# A nanobody against the RNA-binding protein KhpA

The binder covers a surface of KhpA where the edge of a β-sheet runs beside short helices and a glycine-rich loop. Hydrophobic side chains lie there among arginines and aspartates. The starting nanobody pairs its CDR2 with the exposed strand, with further contacts from CDR1, CDR3 and the framework.

Target sequence: MLEEALEHLVKGIVDNPDDVQVASRNLRRGRVLEVRVHPDDLGKVIGRNGRTARALRTVVGAIGGRGVRVDLVDVDHVR

Starting nanobody: QVQLQESGGGLVQAGGSLRVSCAASGRISDSYAMAWFRQAPGKEREFLAAMLDEATALYGDSVRGRFTISRDYAKNSVDLQLDGLRPEDTAVYYCAAIRLSTDVRRPENAAYWGQGTQVTVSS

Structure prediction before any mutation:
């Protein structure tokens, strides 16, 4: 399952793997994978210059095909 | 030098929808995220959403499910679809370009800003 693969990869990146959630949604324009992580881990998932997020998207595209979108959700965005 | 121009704001009834667009006057490198913020009167600029690359988005939790960010390659724009609007969504909506080497959710990290587009939601 594409959701489980992405969840596994993200759990390997973050400091709080038990907070990782991946859900699939089908929208009119294609499939979306929503990724929720602990707020302290969002920077790790994005990576320097977005490199980690781009790598995750590349893997998702290789498995799930073109048109799969990845949405990261910032749970507790406090300034 | 890049210039950003927002459009699509206006007056809408509560429960309604609007689509705001951010057009860039030049090429924005892939080292930038394109983001939307808003600023209500008397409040600080609030992060709403960002496109991190062509198919990766980041959302603030408060707007997830109601607002959708997307890239329109035909118009060379980054759009924010605003659904289920409420009077508390009334604000000036700003487009920004922010280097991915920084925290894209922080308005102080933006390299470029648009002039803003007013969205007003009546009850």
């Amino acid at each position: 399952m594409l959701e489980e693969a992405l969840e596994h990869l993200v759990k390997g990146i973050v400091d709080n793997p038990d907070d990782v959630q991946v859900a699939s949604r089908n929208l009119r324009r294609g499939r979306v994978l929503e990724v929720r992580v602990h707020p302290d881990d969002l920077g790790k998932v994005i990576g320097r210059n977005g490199r980690t997020a781009r790598a995750l998207r590349t893997v998702v595209g290789a498995i799930g095909g073109r048109g799969v979108r990845v949405d990261l959700v910032d749970v507790d965005h406090v300034r | 030098q890049v210039q950003l121009q927002e459009s699509g704001g206006g007056l809408v009834q509560a429960g309604g929808s609007l689509r705001v667009s951010c057009a860039a006057s030049g090429r924005i490198s892939d080292s930038y995220a394109m983001a939307w913020f808003r600023q209500a009167p008397g409040k600080e600029r609030e992060f709403l959403a960002a496109m991190l690359d062509e198919a990766t988005a980041l959302y603030g939790d408060s707007v997830r499910g109601r607002f959708t960010i997307s890239r329109d390659y035909a118009k060379n724009s980054v759009d924010l679809q605003l659904d289920g609007l409420r009077p508390e969504d009334t604000a000036v909506y700003y487009c920004a370009a922010i280097r991915l080497s920084t925290d894209v959710r922080r308005p102080e990290n933006a390299a470029y800003w648009g002039q803003g587009t007013q969205v007003t939601v009546s009850s």

All structures and binding effects here are computed, and none has been tested by experiment. Residues are numbered sequentially along each chain, without an antibody numbering scheme. Every replacement is in the binder, and each design is compared with its parent, the best design so far.

1. What do Asp53Lys and Tyr59Ser do together in CDR2? The design is predicted to bind more weakly and has no reliable pose. In the parent, Asp53 forms a salt bridge with target Arg57, while Tyr59 hydrogen-bonds to target Arg69 and rests against Asp71. Lysine may repel the arginine and serine offers less packing surface, but their effects cannot be separated.

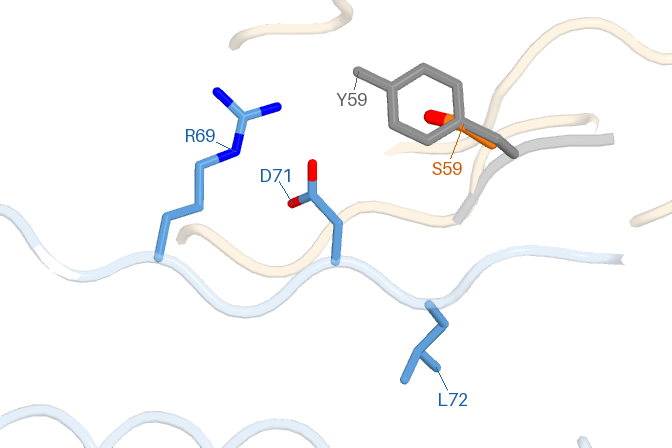
Tyr59Ser near target Arg69, Asp71 and Leu72, with the old side chain gray, the new one orange and target residues blue. The close-ups each come from a single predicted structure, whose polar contacts are dashed; only those that persist from model to model count as bonds in the text.

2. How does Thr56Met in CDR2 fare? Computed binding stays about level, so threonine remains. Methionine keeps the contacts with target Val70 and Leu72 and also reaches Ala53. There seems to be room for a longer nonpolar side chain, but little reward.

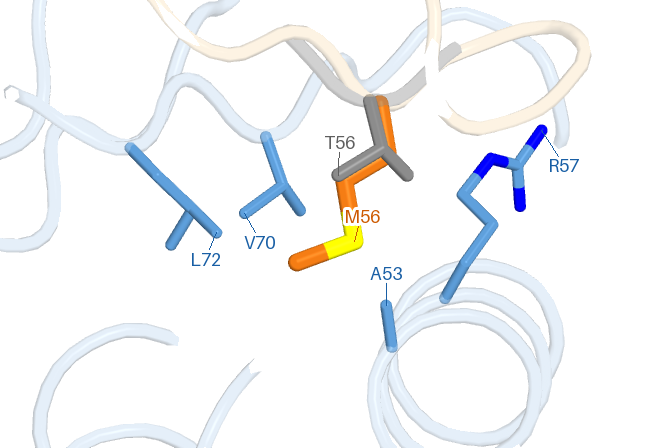
Thr56Met near target Ala53, Arg57, Val70 and Leu72.

3. What follows from Asp103Tyr and Arg105Tyr in CDR3? Computed binding goes down, and the pose becomes uncertain. Asp103 has no steady target contact, whereas Arg105 lies against target Leu42 and forms a salt bridge with Asp74. Losing that charge pair is a plausible cause, though either tyrosine could contribute.

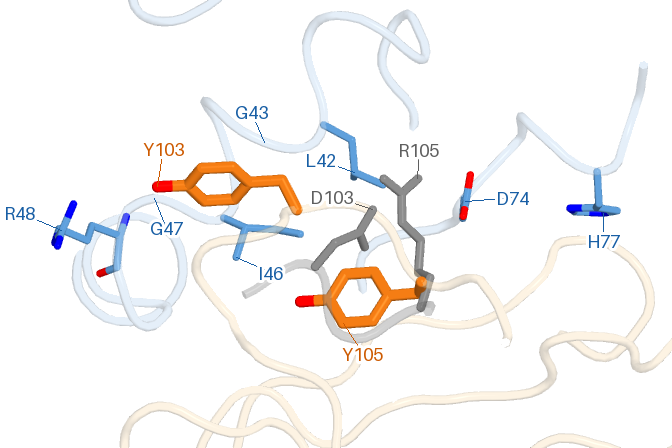
Arg105Tyr and Asp103Tyr near target Leu42, Gly43, Ile46, Gly47 and Asp74.

4. What does Tyr59Leu do in CDR2? It is predicted to boost binding, and this design becomes the parent. Leucine gives up the hydrogen bond to target Arg69 but keeps the packing against Asp71 and the backbone bonds to Leu72 and Asp74. That side-chain hydrogen bond appears dispensable, and leucine may fit the strand better.

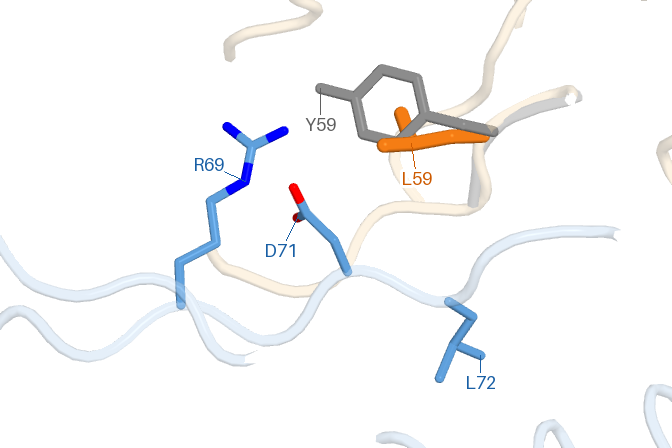
Tyr59Leu near target Arg69, Asp71 and Leu72.

5. And Leu59Phe at the same position? Computed binding falls, so leucine stays. Phenylalanine makes the same contacts with target Asp71, Leu72 and Asp74, which leaves the drop unexplained. Since leucine outperforms both tyrosine and phenylalanine, the site may prefer an aliphatic side chain to a ring.

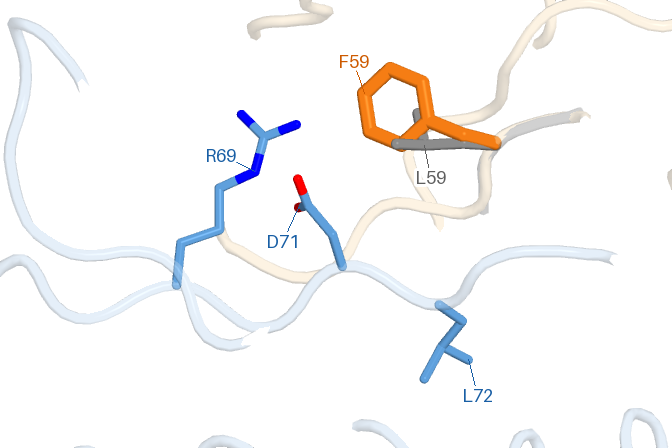
Leu59Phe near target Arg69, Asp71 and Leu72.

6. How does Asp30Ser in CDR1 compare? Predicted binding is essentially unchanged, and the parent is kept. Both residues make a backbone hydrogen bond with target Arg54, suggesting that the negative charge is unnecessary.

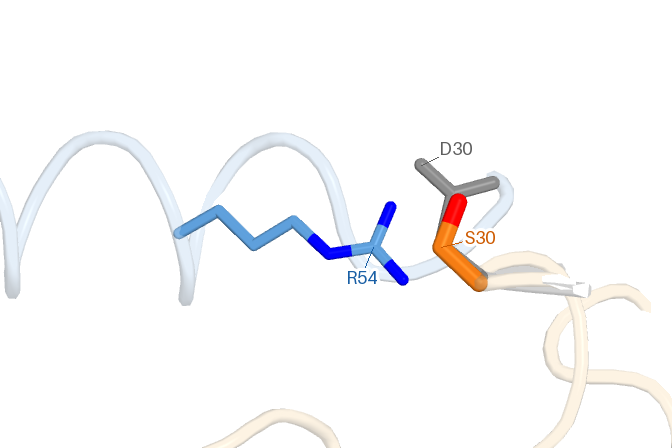
Asp30Ser beside target Arg54.

7. What comes of Glu54Trp and Ala55Trp in CDR2? The pair is predicted to diminish binding. Glu54 only grazes target Arg57 in this parent, and Trp54 finds no steady partner. Trp55 keeps alanine's contact with Arg57 and backbone bond to Val70, and adds target Gly67. Lost negative charge or excess bulk could outweigh the added packing.

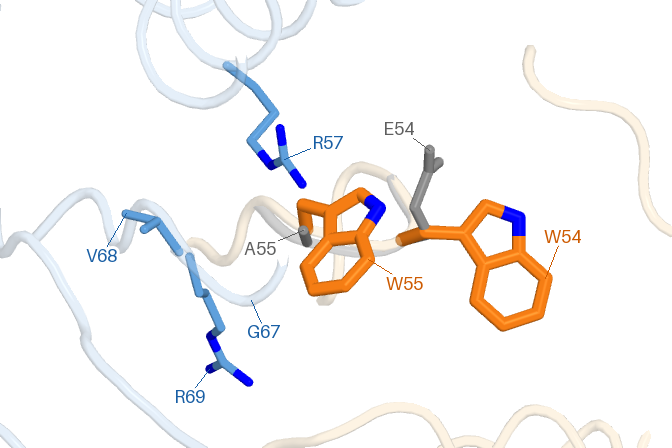
Ala55Trp and Glu54Trp near target Arg57, Gly67, Val68 and Arg69.

8. What about Asp30Trp in CDR1 with Ala57Asp in CDR2? Computed binding drops sharply, with no dependable pose. The parent's Asp30 bonds to target Arg54, and its Ala57 pairs backbone to backbone with target Val70 and Leu72. An aspartate near target Asp71 could disturb that pairing, but this design alone cannot apportion the loss.

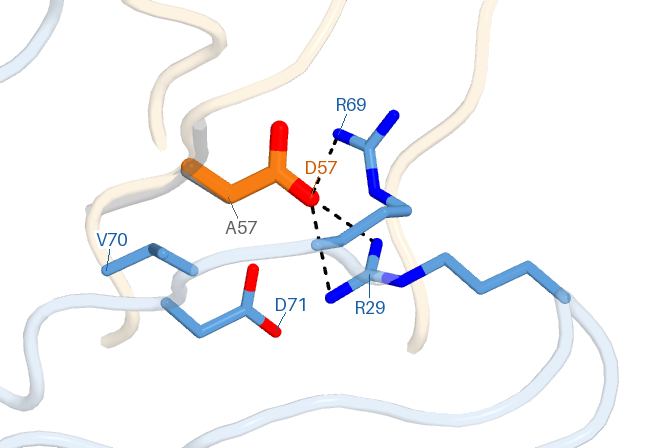
Ala57Asp near target Arg29, Arg69, Val70 and Asp71.

9. How do Leu52Phe and Leu58Thr in CDR2 fare? The design is predicted to bind far more weakly, and its placement is unreliable. Leu52 normally touches target Ile46, and Leu58 touches target Leu42 and Leu72. A larger ring, a polar hydroxyl or both may spoil the fit to this hydrophobic patch.

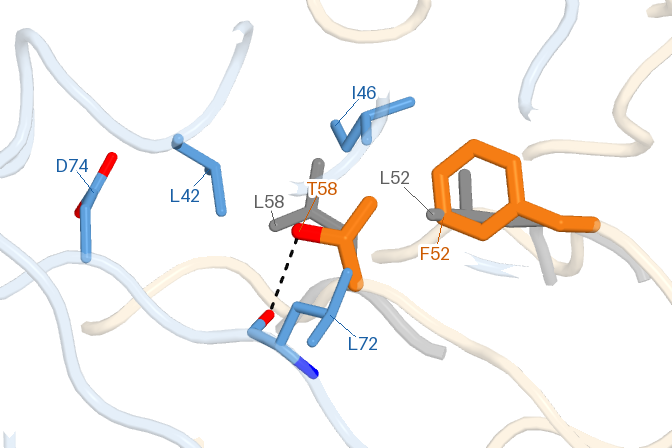
Leu58Thr and Leu52Phe near target Leu42, Ile46, Leu72 and Asp74.

10. What does Thr56Lys do in CDR2? It is predicted to diminish binding greatly, leaving no trustworthy pose. Threonine sits against target Val70, near Arg57. Because the similarly long methionine is tolerated in design 2, the likely problem is positive charge in a nonpolar site bordered by arginine.

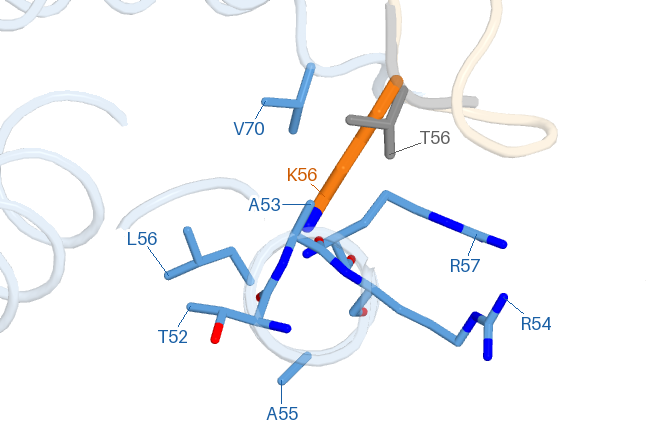
Thr56Lys superimposed near target Ala53, Arg54, Leu56, Arg57 and Val70.

11. What follows from Leu100Tyr in CDR3? Computed binding goes down steeply, and the model cannot place the binder with confidence. Leu100 rests on target Asn49 in the glycine-rich loop. The longer, rigid tyrosine may not fit there.

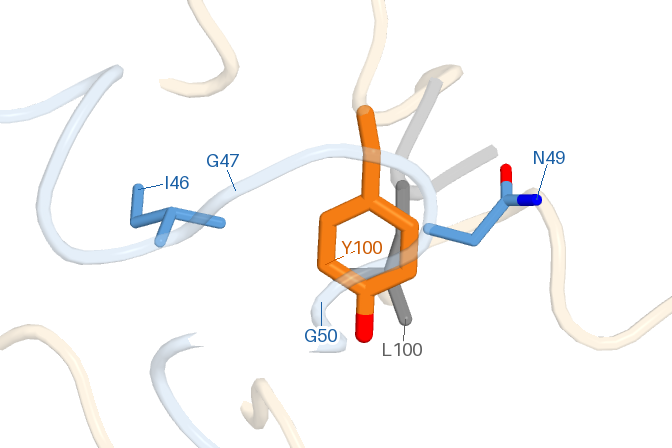
Leu100Tyr near target Ile46, Gly47, Asn49 and Gly50.

12. How do Asp30Gln in CDR1 and Leu58Tyr in CDR2 combine? The design is predicted to bind more weakly. Gln30 loses the backbone bond to target Arg54, while Tyr58 still contacts target Leu42 and Leu72. Binder Leu59 loses its backbone bond to target Asp74, and binder Asp61 comes close to the like-charged target Asp74 and Asp76. The ring may displace this end of the interface, though neither replacement is isolated.

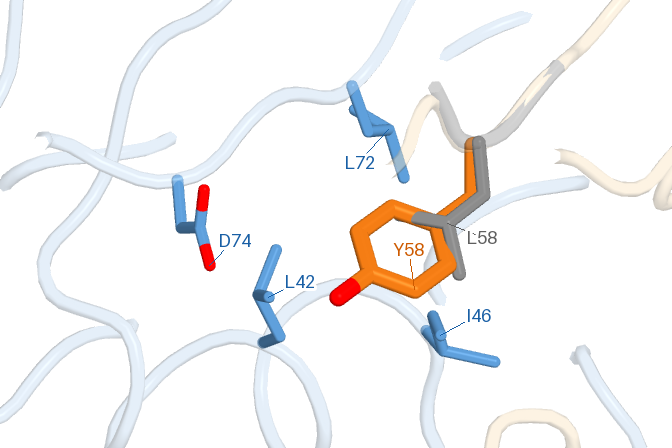
Leu58Tyr near target Leu42, Ile46, Leu72 and Asp74.

13. What does Asp30Trp do alone in CDR1? Computed binding declines. Tryptophan lies against target Arg54 but loses the backbone hydrogen bond that aspartate and serine both make, which may explain the cost. The loss is smaller than in design 8, suggesting that Ala57Asp adds harm there.

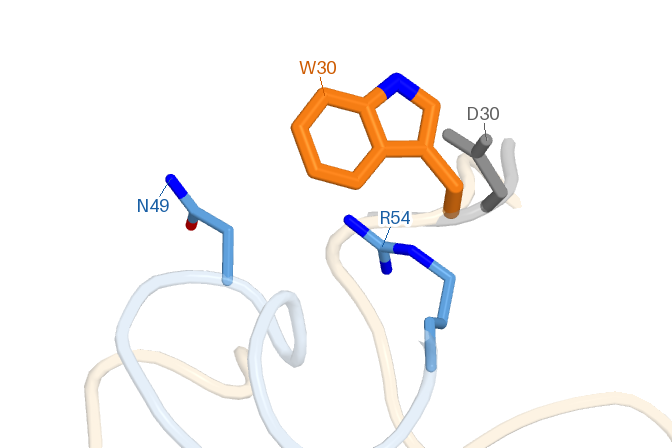
Asp30Trp near target Asn49 and Arg54.

14. How does Thr102Pro in CDR3 fare? It is predicted to bind far more tightly and becomes the parent. Threonine has no steady contact, whereas proline settles against target Gly43 and Gly47. Glycines leave the backbone exposed to a compact ring, and proline may also stiffen CDR3. The gain comes even though binder Leu52 leaves target Ile46 and binder Leu59 loses its backbone bond to target Asp74.

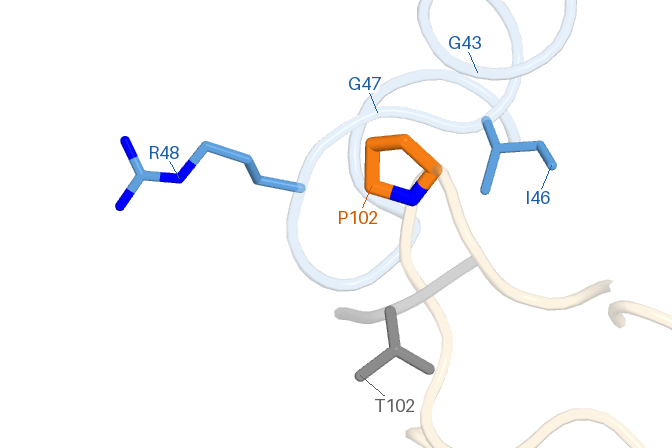
Thr102Pro in superimposed models near target Gly43, Ile46, Gly47 and Arg48.

15. What do Ala55Leu and Leu58Val do together in CDR2? Computed binding goes up, and both are carried forward. Leu55 keeps the backbone bonds to target Arg57 and Val70 and adds packing against Gly67 and Arg69. Val58 retains target Leu72 but gives up Leu42. Leucine's reach is a plausible benefit, although the gain belongs to the pair.

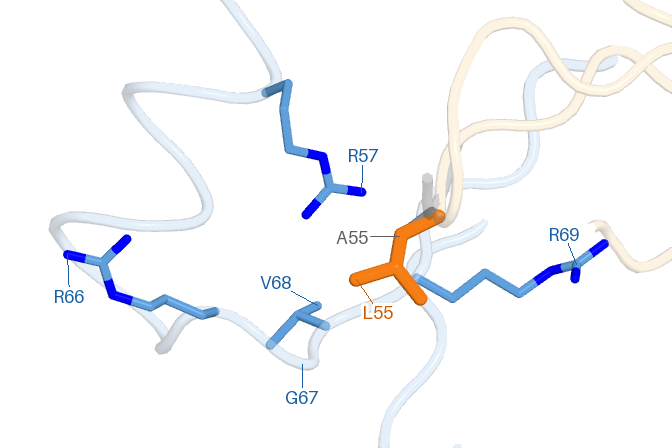
Ala55Leu near target Arg57, Arg66, Gly67, Val68 and Arg69.

16. What comes of Leu55Val in CDR2? The design is predicted to bind more weakly, so leucine stays. Valine keeps the backbone bond to target Val70, but merely touches Arg57 instead of hydrogen-bonding to it, and loses Gly67 and Arg69. This supports a role for leucine's longer reach.

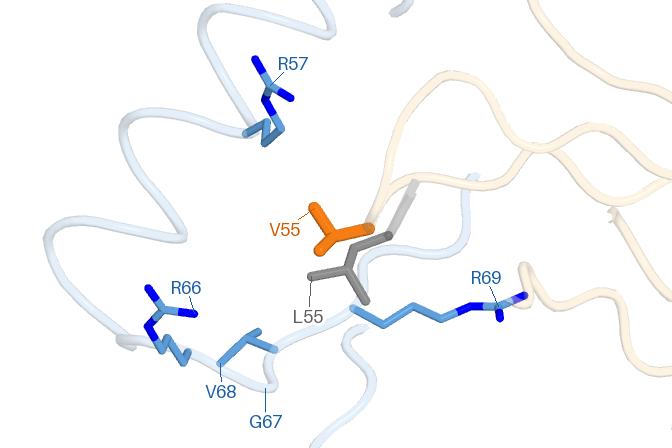
Leu55Val near target Arg57, Arg66, Gly67, Val68 and Arg69.

The best design overall is design 15, carrying Ala55Leu, Leu58Val, Tyr59Leu and Thr102Pro. It has a confidently modeled interface and is predicted to bind far more tightly than the starting nanobody.

Final nanobody: QVQLQESGGGLVQAGGSLRVSCAASGRISDSYAMAWFRQAPGKEREFLAAMLDELTAVLGDSVRGRFTISRDYAKNSVDLQLDGLRPEDTAVYYCAAIRLSPDVRRPENAAYWGQGTQVTVSS

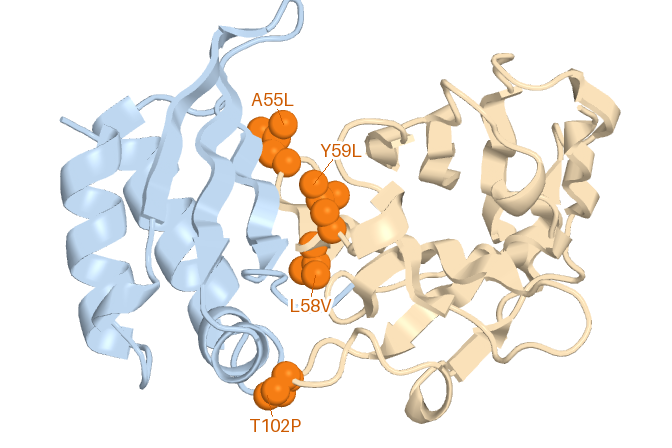
The final complex, with the target pale blue, the binder pale orange and side chains that differ from the start as orange spheres.

The predictions favor a binder whose residues 55 to 59 run along the target strand, holding backbone bonds to Val70 and Leu72. Their preferred side chains are uncharged and modest in size: leucine at 55 to reach target Gly67 and Arg69, threonine or methionine at 56, alanine at 57, valine or leucine at 58 against target Leu72, and leucine at 59 against target Asp71.

In CDR3, they favor proline at 102 against target Gly43 and Gly47 and leucine at 100 against target Asn49. Arg105 keeps its salt bridge to target Asp74, though it is never replaced alone. In CDR1, aspartate or serine suits position 30.

The models argue against lysine at 56, tryptophan at 30, aromatic rings at 59, tyrosine at 100 and probably aspartate at 57. No design that adds an aromatic residue improves computed binding, even when it adds contacts.